# A nanobody on phosphoserine phosphatase: reading the interface residue by residue

## The starting design and how it sits

The target was phosphoserine phosphatase from Candidatus Thioglobus sp., an enzyme that releases serine from phosphoserine; the chain modelled here may be a single domain of it. The binder was a nanobody of 116 residues. Every structure and every outcome below was computed by a structure prediction model, and none has been tested at the bench.

Target sequence: MRQKIEPILLEKAQKVVDLHKSQGDTLLVITATNSFITWPIVRRYGIENLIATEPEVKDGRFTGKVSGIPCYKHGKIDNLMPWLKEKQETLTDSTFYSDSNNDLPLLRLVNRPVAVNADPILTEVARQNGWEVLNWMS

Starting design: EVQLVESGGGQVETGGSLRLSCQASGSTSGIDNMAWFRQRPGKEREFVATIDVGTGTPTYGSSVKGRFTISRDNAKSTVYLQMNSLKPEDTAVYYCYADRGKRYSWGQGTQVTVSS

Computed backbone of the complex, before any changes:
């Protein structure tokens, strides 16, 4: 099971994280944001796994480019699949929380897609497909 | 910062076709997705079609799948909606939509009227 947790809504997001932890679920944040910015936030939720976009480093300096496949749109799937294999996990019984229609490729692959604080496209695609729609901003 | 202007609306008979256009202007670099929504009389705004700007991959609402085609001319920052086999139920104001990250913009809308 994988999810993207928005850091600005700590109380409701934390309750969801705690529920999945109590159920023994594997928790992962997968994000287009680089790991240097993202790790402090992810750790505050008590999540131990992160897949992020990694900056390229050459001769001890950032080049301004990305190392490997950016963790964005379909690139989230491309980064996720090797991680699942390494952890001996699958998308069976997986849950994915997302706020963006950019995540539709991964949302269509997971067992339980959940739209949270979603943009207008994701909101309507979720409604049409019977996916859960949540609002954590209230 | 992104302005969207729709055109191509009008009246057409059942079974007919129309092609809508939406021109994006302003800060158009970095647009992630462009889409069409519609609002039928007395109904909430509903999703019609979206296109991933980077890949060109379309997604369609169930009521229009097989009849409508969304496409994009990247060089002109323009998205199109080809509407075939139109039905009276397709009568609506059609709105263009574009997003970039968590920011999104709506056009002013163009009226499509399908007569019996």
């Amino acid at each position: 099971m994988r999810q993207k947790i928005e850091p600005i809504l700590l109380e409701k997001a934390q309750k969801v994280v705690d529920l999945h932890k109590s159920q023994g679920d594997t928790l992962l944040v997968i994000t287009a944001t680089n790991s240097f910015i993202t790790w402090p936030i992810v750790r505050r939720y008590g999540i131990e796994n992160l897949i992020a976009t990694e900056p390229e480093v050459k001769d001890g300096r950032f080049t301004g480019k990305v190392s490997g496949i950016p963790c964005y749109k379909h690139g989230k799937i491309d980064n996720l699949m090797p991680w699942l294999k390494e952890k001996q996990e699958t998308l069976t019984d997986s849950t994915f929380y997302s706020d963006s229609n950019n995540d539709l490729p991964l949302l269509r692959l997971v067992n339980r897609p959940v739209a949270v604080n979603a943009d207008p496209i994701l909101t309507e695609v979720a409604r049409q497909n019977g996916w859960e729609v949540l609002n954590w901003m209230s | 910062e992104v302005q969207l202007v729709e055109s191509g609306g009008g009246q057409v008979e059942t079974g007919g076709s129309l092609r809508l256009s939406c021109q994006a202007s302003g800060s158009t670099s970095g647009i992630d997705n462009m889409a069409w929504f519609r609002q039928r009389p007395g109904k909430e705004r509903e999703f019609v079609a979206t296109i991933d700007v980077g890949t060109g991959t379309p997604t369609y609402g169930s009521s229009v799948k097989g009849r409508f085609t969304i496409s994009r001319d990247n060089a002109k920052s323009t998205v199109y909606l080809q509407m075939n086999s139109l039905k009276p139920e397709d009568t609506a104001v059609y709105y263009c939509y574009a997003d970039r990250g968590k920011r999104y913009s709506w056009g002013q809308g163009t009226q499509v009227t399908v007569s019996s």

Residues are numbered sequentially along each chain, not by an antibody scheme. Some numbers occur in both chains, so the owner is always given.

In the starting model, the nanobody sat over a run of target loop residues, N117 to D119, and the helix that follows, from P120 onward. Binder Y97 and A35 lay against this helix at I121, as did T50 from CDR2. Two framework phenylalanines, F37 and F47, extended the greasy patch toward target E124 and V125, while binder Y104 and W106 covered target P120.

Around that patch ran a polar rim. Binder D32 hydrogen-bonded to target Y72, and its backbone did the same with target K73. Binder N33 reached target N101 and N102, and binder D52 formed a salt bridge with target K73. In CDR3, binder K102 paired with target D99. Binder D99 hydrogen-bonded to target N101 but lay close to target D119, which carries the same charge.

## The CDR3 tyrosine and the CDR2 acid

Trial 1 made the mutation Y97F in the starting design. Y97, in CDR3, packed against target P120 and I121, and phenylalanine keeps the ring while dropping the hydroxyl. The interface score for Y97F was predicted to be far worse than that of the incumbent, so the starting design stayed in place. The model did not settle on a placement for F97, so its contacts cannot be read. The loss may reflect the missing polar group, though the tyrosine's listed contacts were packing alone.

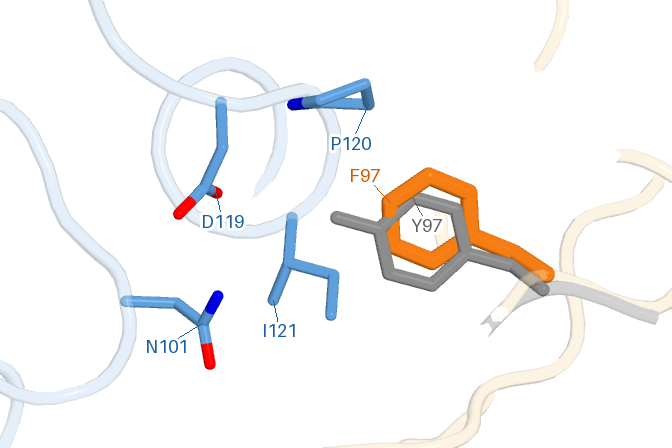
Close-up of Y97F, with the old side chain in gray, the new one in orange and target residues N101, D119, P120 and I121 in blue. Dashes in these pictures mark polar contacts in a single prediction; some don't hold up in repeat predictions, and the text doesn't count them.

Trial 2 made the mutation D52N, again in the starting design. D52, in CDR2, packed on target K73 and formed a salt bridge with it. Asparagine is close in size but neutral. The predicted effect on affinity was detrimental, and the incumbent was unchanged. N52 had no reliable position in the model. The likely reason is charge: an amide cannot form a salt bridge with the lysine.

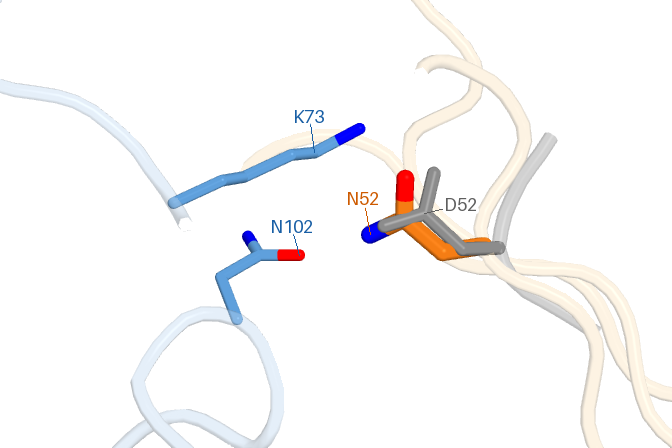
Close-up of D52N, with target residues K73 and N102.

## Positions 59 and 102, at two edges of the site

Trial 3 combined two mutations, T59W in CDR2 and K102W in CDR3. T59 only grazed target R108, whereas K102 packed on target D99 and held a salt bridge with it. The pair was predicted to be strongly unfavorable for binding, and the starting design remained the incumbent. Neither tryptophan was placed with confidence. W102 could not have replaced the lysine's positive charge opposite target D99, which may account for part of the loss, but the two mutations were not separated.

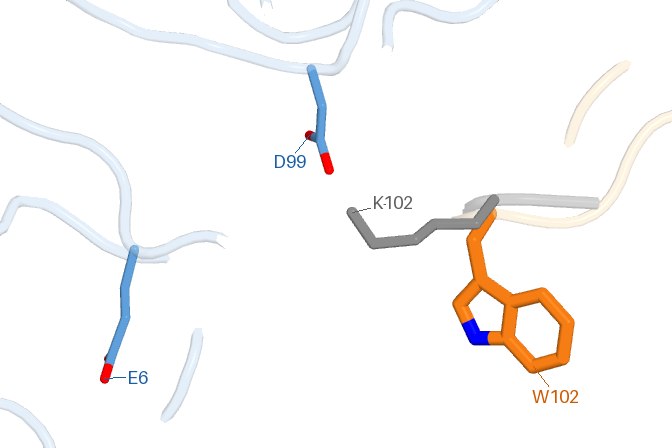
Close-up of K102W, with target residues E6 and D99.

Trial 4 changed the same two positions of the starting design, this time with T59Y and K102R. The old contacts were those just described: a slight touch on target R108 and a salt bridge to target D99. The interface score was predicted to be better than that of the incumbent, and the double mutant took its place. Y59 now packed on target R108 and V125 and hydrogen-bonded to target N129. R102 kept the salt bridge to target D99 and added hydrogen bonds to the backbone of target D99 and N117. Both new side chains plausibly helped, since each made more contacts than the one it replaced, but this trial cannot divide the credit.

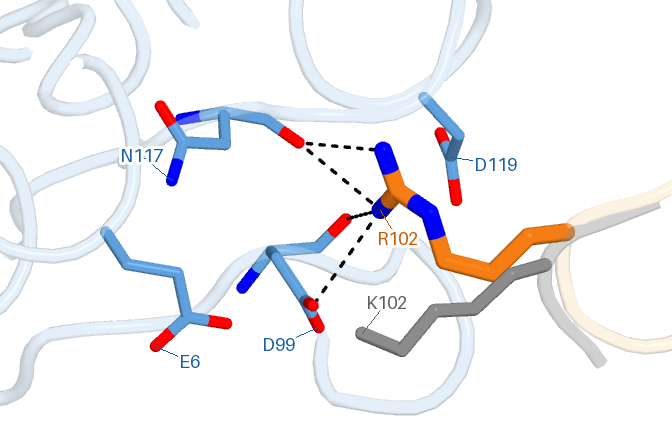
Close-up of K102R, with target residues E6, D99, N117 and D119.

## CDR3 at the start of the helix

Trial 5 returned to Y97F, now in the new incumbent. As before, Y97 packed on target P120 and I121. The mutation's predicted effect on affinity was detrimental, and it was not carried forward. This time F97 was placed clearly, and it packed on the same two target residues. The listed contacts therefore do not explain the loss; the hydroxyl, the only group removed, presumably matters in some way they do not capture.

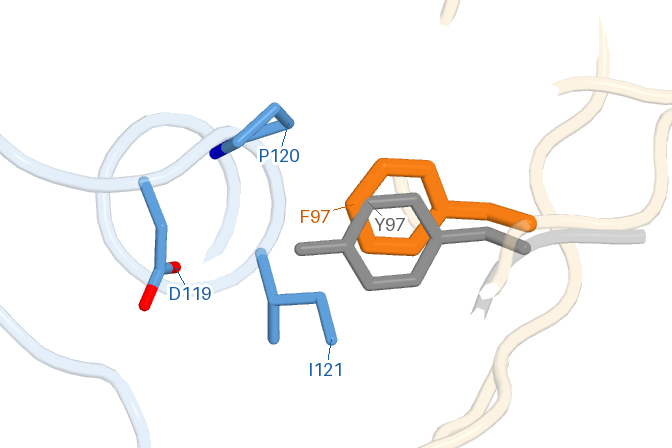
Close-up of Y97F in the later design, with target residues D119, P120 and I121.

Trial 6 made the mutation R102T. In the incumbent, R102 held the salt bridge to target D99 and the hydrogen bonds to the backbone of target D99 and N117. R102T was predicted to be unfavorable for binding, and the arginine stayed. The model gave no dependable position for T102. Threonine is short and uncharged, so it probably could not make up for the lost salt bridge.

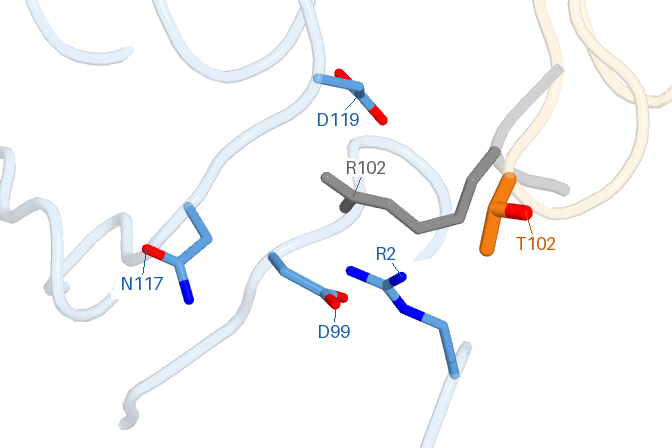
Close-up of R102T, with target residues R2, D99, N117 and D119.

## The CDR1 asparagine

Trial 7 made the mutation N33D. N33, in CDR1, hydrogen-bonded to target N101 and N102. Aspartate has nearly the same size but swaps the neutral amide for a negative charge. The interface score was predicted to be far worse than the incumbent's, which was kept. D33 could not be placed with any certainty. An amide can both donate and accept hydrogen bonds while a carboxylate only accepts, so the acid may have been a poorer partner for two asparagines.

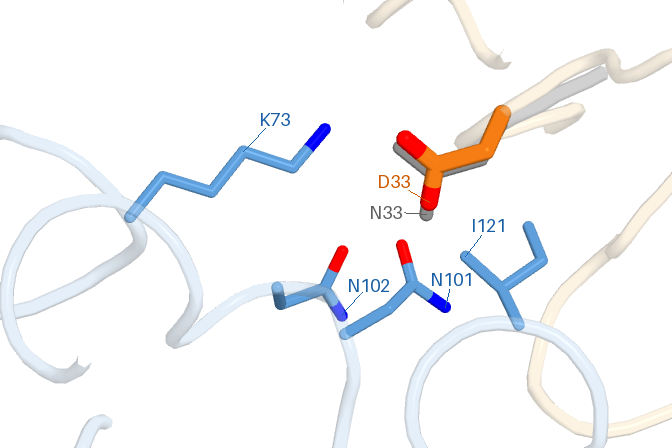
Close-up of N33D, with target residues K73, N101, N102 and I121.

## The polar rim and the CDR3 aromatic

Trial 8 joined Y59R to R102F. Y59 packed on target R108 and V125 and hydrogen-bonded to target N129; R102 made its salt bridge to target D99 and its hydrogen bonds to the backbone of target D99 and N117. The predicted effect on affinity was strongly detrimental, so neither mutation was kept. Both new side chains were left without a trustworthy pose. The charge changes look unhelpful, with a positive charge lost opposite target D99 and one added near target R108, but the trial does not show which mattered more.

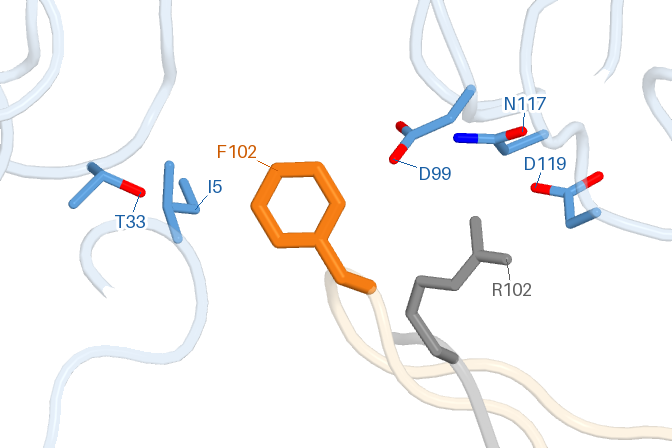
Close-up of R102F, with target residues I5, T33, D99, N117 and D119.

Trial 9 made the single mutation Y104G. In the incumbent, Y104, in CDR3, packed on target D119 and P120. Y104G was predicted to be highly unfavorable for binding, and the incumbent stood. The contacts around G104 were not resolved. Glycine has no side chain to cover the proline, which is the simplest explanation.

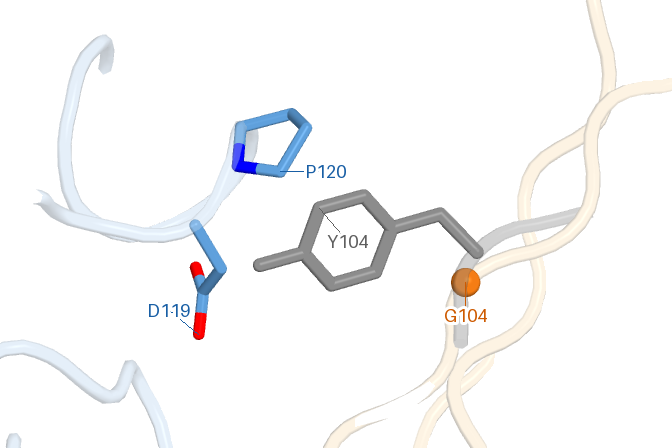
Close-up of Y104G, with target residues D119 and P120.

Trial 10 combined R102N with Y104S. The first replaced the arginine bound to target D99 and N117, the second the tyrosine lying on target D119 and P120. The interface score was predicted to be far worse than that of the incumbent, which was retained. Neither N102 nor S104 was confidently placed. Both replacements are small and neutral, so a charge and an aromatic ring went together, and their separate costs cannot be told apart here.

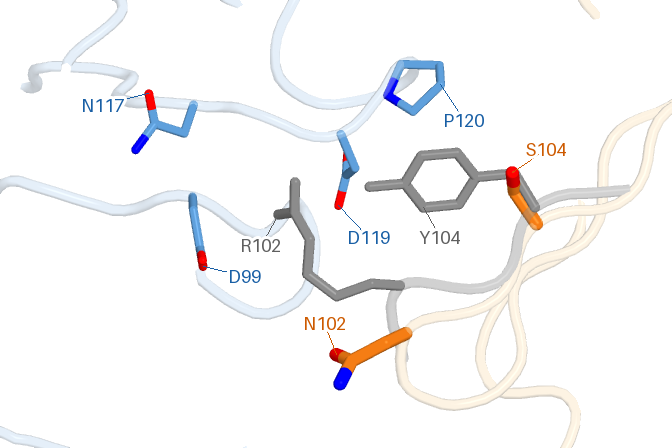
Close-up of R102N and Y104S, with target residues D99, N117, D119 and P120.

## The CDR1 acid

Trial 11 made the mutation D32E. D32, in CDR1, hydrogen-bonded to target Y72, and its backbone hydrogen-bonded to target K73. Glutamate keeps the negative charge on a side chain one carbon longer. The predicted effect on affinity was beneficial, and D32E was carried forward. E32 kept both earlier contacts, packed on target Y72 and gained a hydrogen bond to target N102. The extra length probably let the same acidic group serve more of the loop.

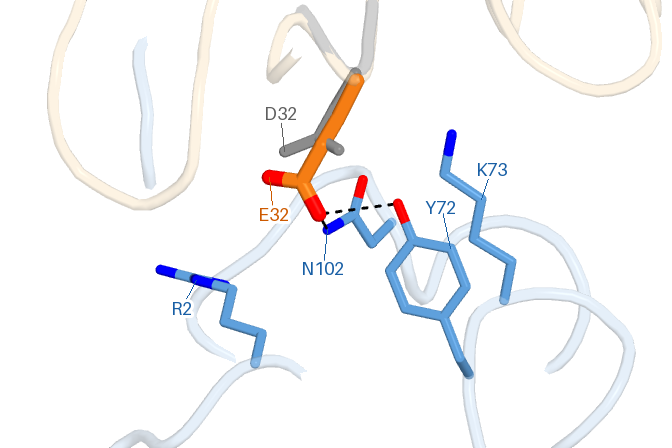
Close-up of D32E, with target residues R2, Y72, K73 and N102.

## The outer part of CDR3

Trial 12 made the mutation R102Y. R102 still held its salt bridge to target D99 and its hydrogen bonds to the backbone of target D99 and N117. The mutation was predicted to be unfavorable for binding, and the incumbent kept its arginine. Y102 made only a marginal contact with target D99, and elsewhere the backbone of binder F47 lost its hydrogen bond to target Q128. Tyrosine is polar and large, but it lacks the positive charge that suits target D99.

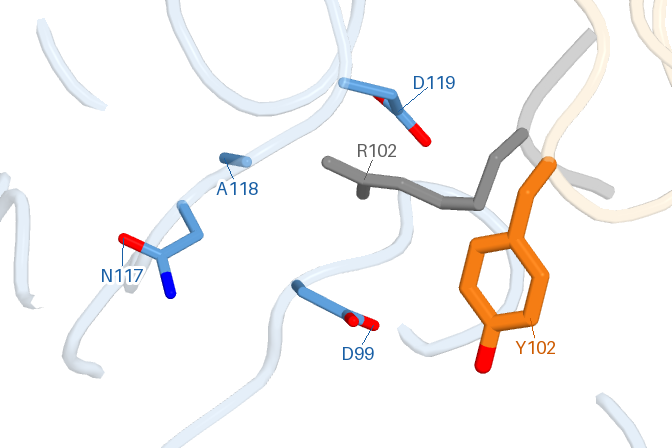
Close-up of R102Y, with target residues D99, N117, A118 and D119.

Trial 13 made the mutation R103K, one position along in CDR3. R103 had no lasting contact with the target. The interface score was predicted to be about equal to that of the incumbent, which was left as it was. K103 made no lasting contact either. A like-for-like charge swap at a residue that does not touch the target would be expected to change little.

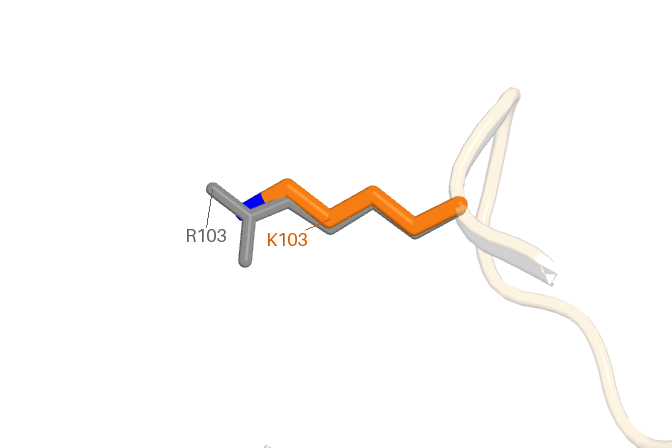
Close-up of R103K, with no target residue near enough to be drawn.

## CDR2 against the helix

Trial 14 made the mutation T50V. T50, in CDR2, packed on target I121. Valine is almost the same size but has a methyl group in place of the hydroxyl. The predicted effect on affinity was beneficial, and T50V joined the incumbent. V50 packed on the same isoleucine, so the contact list shows no difference. A plausible reason is that a fully nonpolar side chain is better suited to a greasy neighbor.

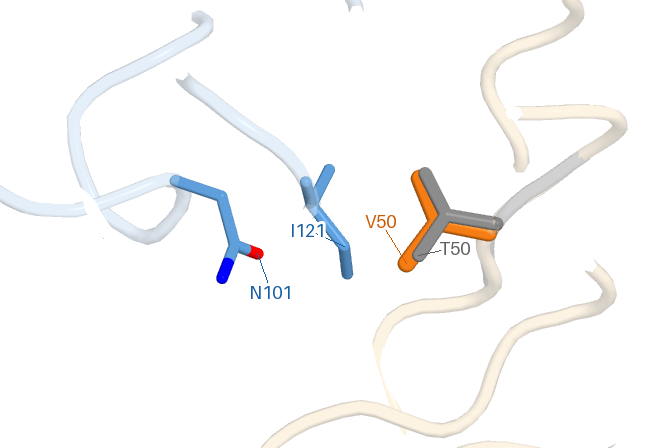
Close-up of T50V, with target residues N101 and I121.

Trial 15 made the mutation Y59G. Y59 packed on target R108 and V125 and hydrogen-bonded to target N129. Y59G was predicted to be unfavorable for binding, and the tyrosine was retained. G59 had no stable contact with the target. Binder R102 gained packing on target D99, but binder F37 lost its packing on target E124, and the backbone of binder F47 lost its hydrogen bond to target Q128. Removing the whole side chain likely cost more than the small gain returned.

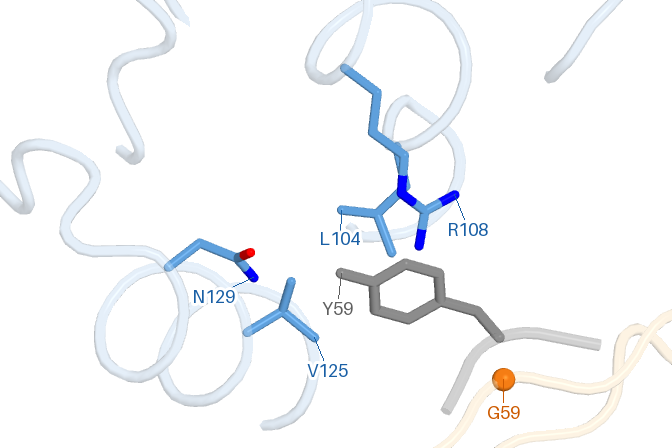
Close-up of Y59G, with target residues L104, R108, V125 and N129.

## CDR1 and CDR3 once more

Trial 16 made the mutation N33H. In the incumbent, N33 hydrogen-bonded to target K73, N101 and N102. The interface score was predicted to be far worse than that of the incumbent, which did not change. H33 kept its hydrogen bonds to target N101 and N102 and packed on both, but the one to target K73 was gone. Its neighbor E32 also lost its packing on target Y72, its backbone hydrogen bond to target K73 and its hydrogen bond to target N102. The bulkier ring may have disturbed the neighboring acid.

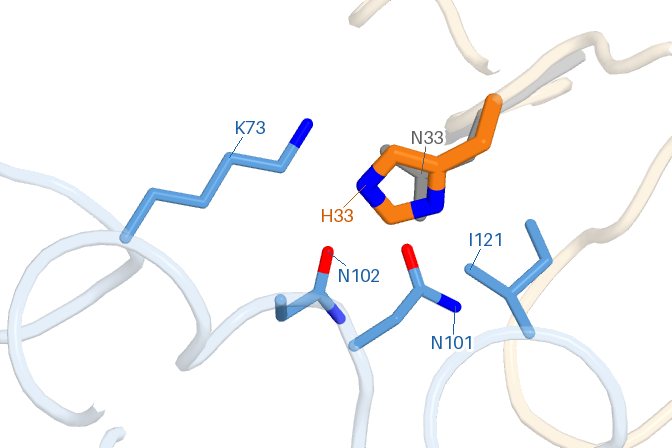
Close-up of N33H, with target residues K73, N101, N102 and I121.

Trial 17 combined Y97I with Y104G. Y97 packed on target P120 and I121, and Y104 on target D119 and P120. The predicted effect on affinity was strongly detrimental, and neither mutation was adopted. The model offered no firm placement for I97 or G104. Two aromatic rings were lost from the same stretch of the target, and since Y104G had already been predicted to do great harm alone, the trial says little about isoleucine itself.

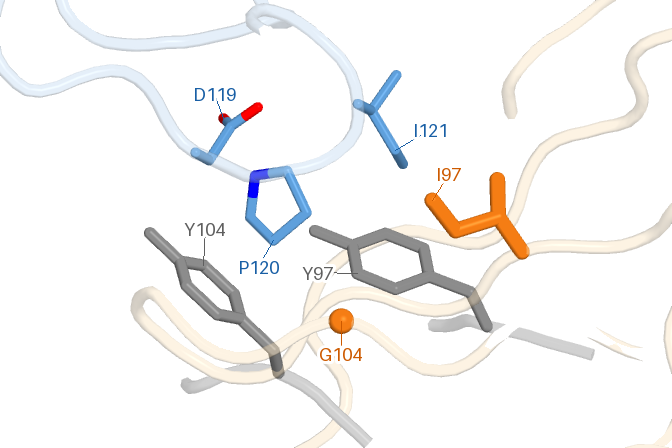
Close-up of Y97I and Y104G, with target residues D119, P120 and I121.

## The final design

The overall best was the incumbent left by trial 14: the starting design with D32E, T50V, T59Y and K102R. It was predicted to be far better than the start, and its modelled interface carried moderate confidence.

Final design: EVQLVESGGGQVETGGSLRLSCQASGSTSGIENMAWFRQRPGKEREFVAVIDVGTGTPYYGSSVKGRFTISRDNAKSTVYLQMNSLKPEDTAVYYCYADRGRRYSWGQGTQVTVSS

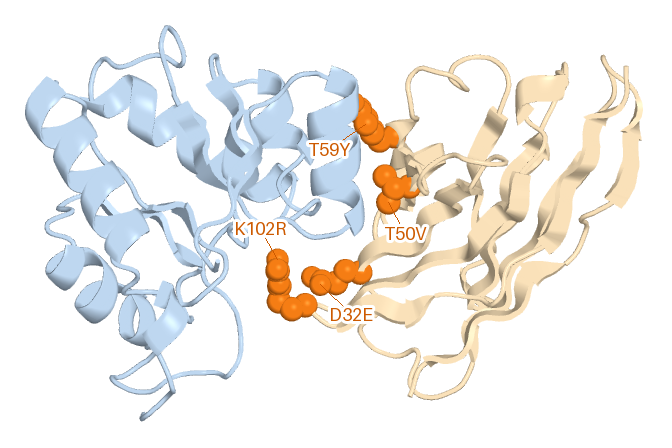
The whole final complex, with the target in pale blue, the binder in pale orange and the side chains that differ from the start as orange spheres.

## What this target wants from a binder

The predictions favor a greasy, aromatic center with a charge-matched polar rim. At the center, position 97 should stay tyrosine: phenylalanine was predicted to be worse in two different designs, even when its packing was unchanged. Position 104 also calls for an aromatic side chain, since glycine alone was predicted to be very costly; serine was tried only alongside another mutation. Position 50 favors a small nonpolar residue, with valine predicted to be better than threonine against target I121.

On the rim, target K73 favors an acid at position 52, where the neutral amide was predicted to be worse. An acid also suits position 32, with glutamate preferred to aspartate. Position 33 favors asparagine; both the acid and the bulkier histidine were predicted to be much worse.

Position 102 needs a positive charge facing target D99. Threonine and tyrosine each fell short there on their own, while tryptophan, phenylalanine and asparagine failed only in pairs. Arginine's advantage over lysine is likewise uncertain, because it arrived together with T59Y. Tyrosine at 59 is supported by the predicted loss with glycine, but tryptophan and arginine were never tested there alone. Position 103 appears free to vary between arginine and lysine.

The main things to avoid, then, are neutral side chains opposite target K73 and D99, and the loss of aromatic rings over target P120.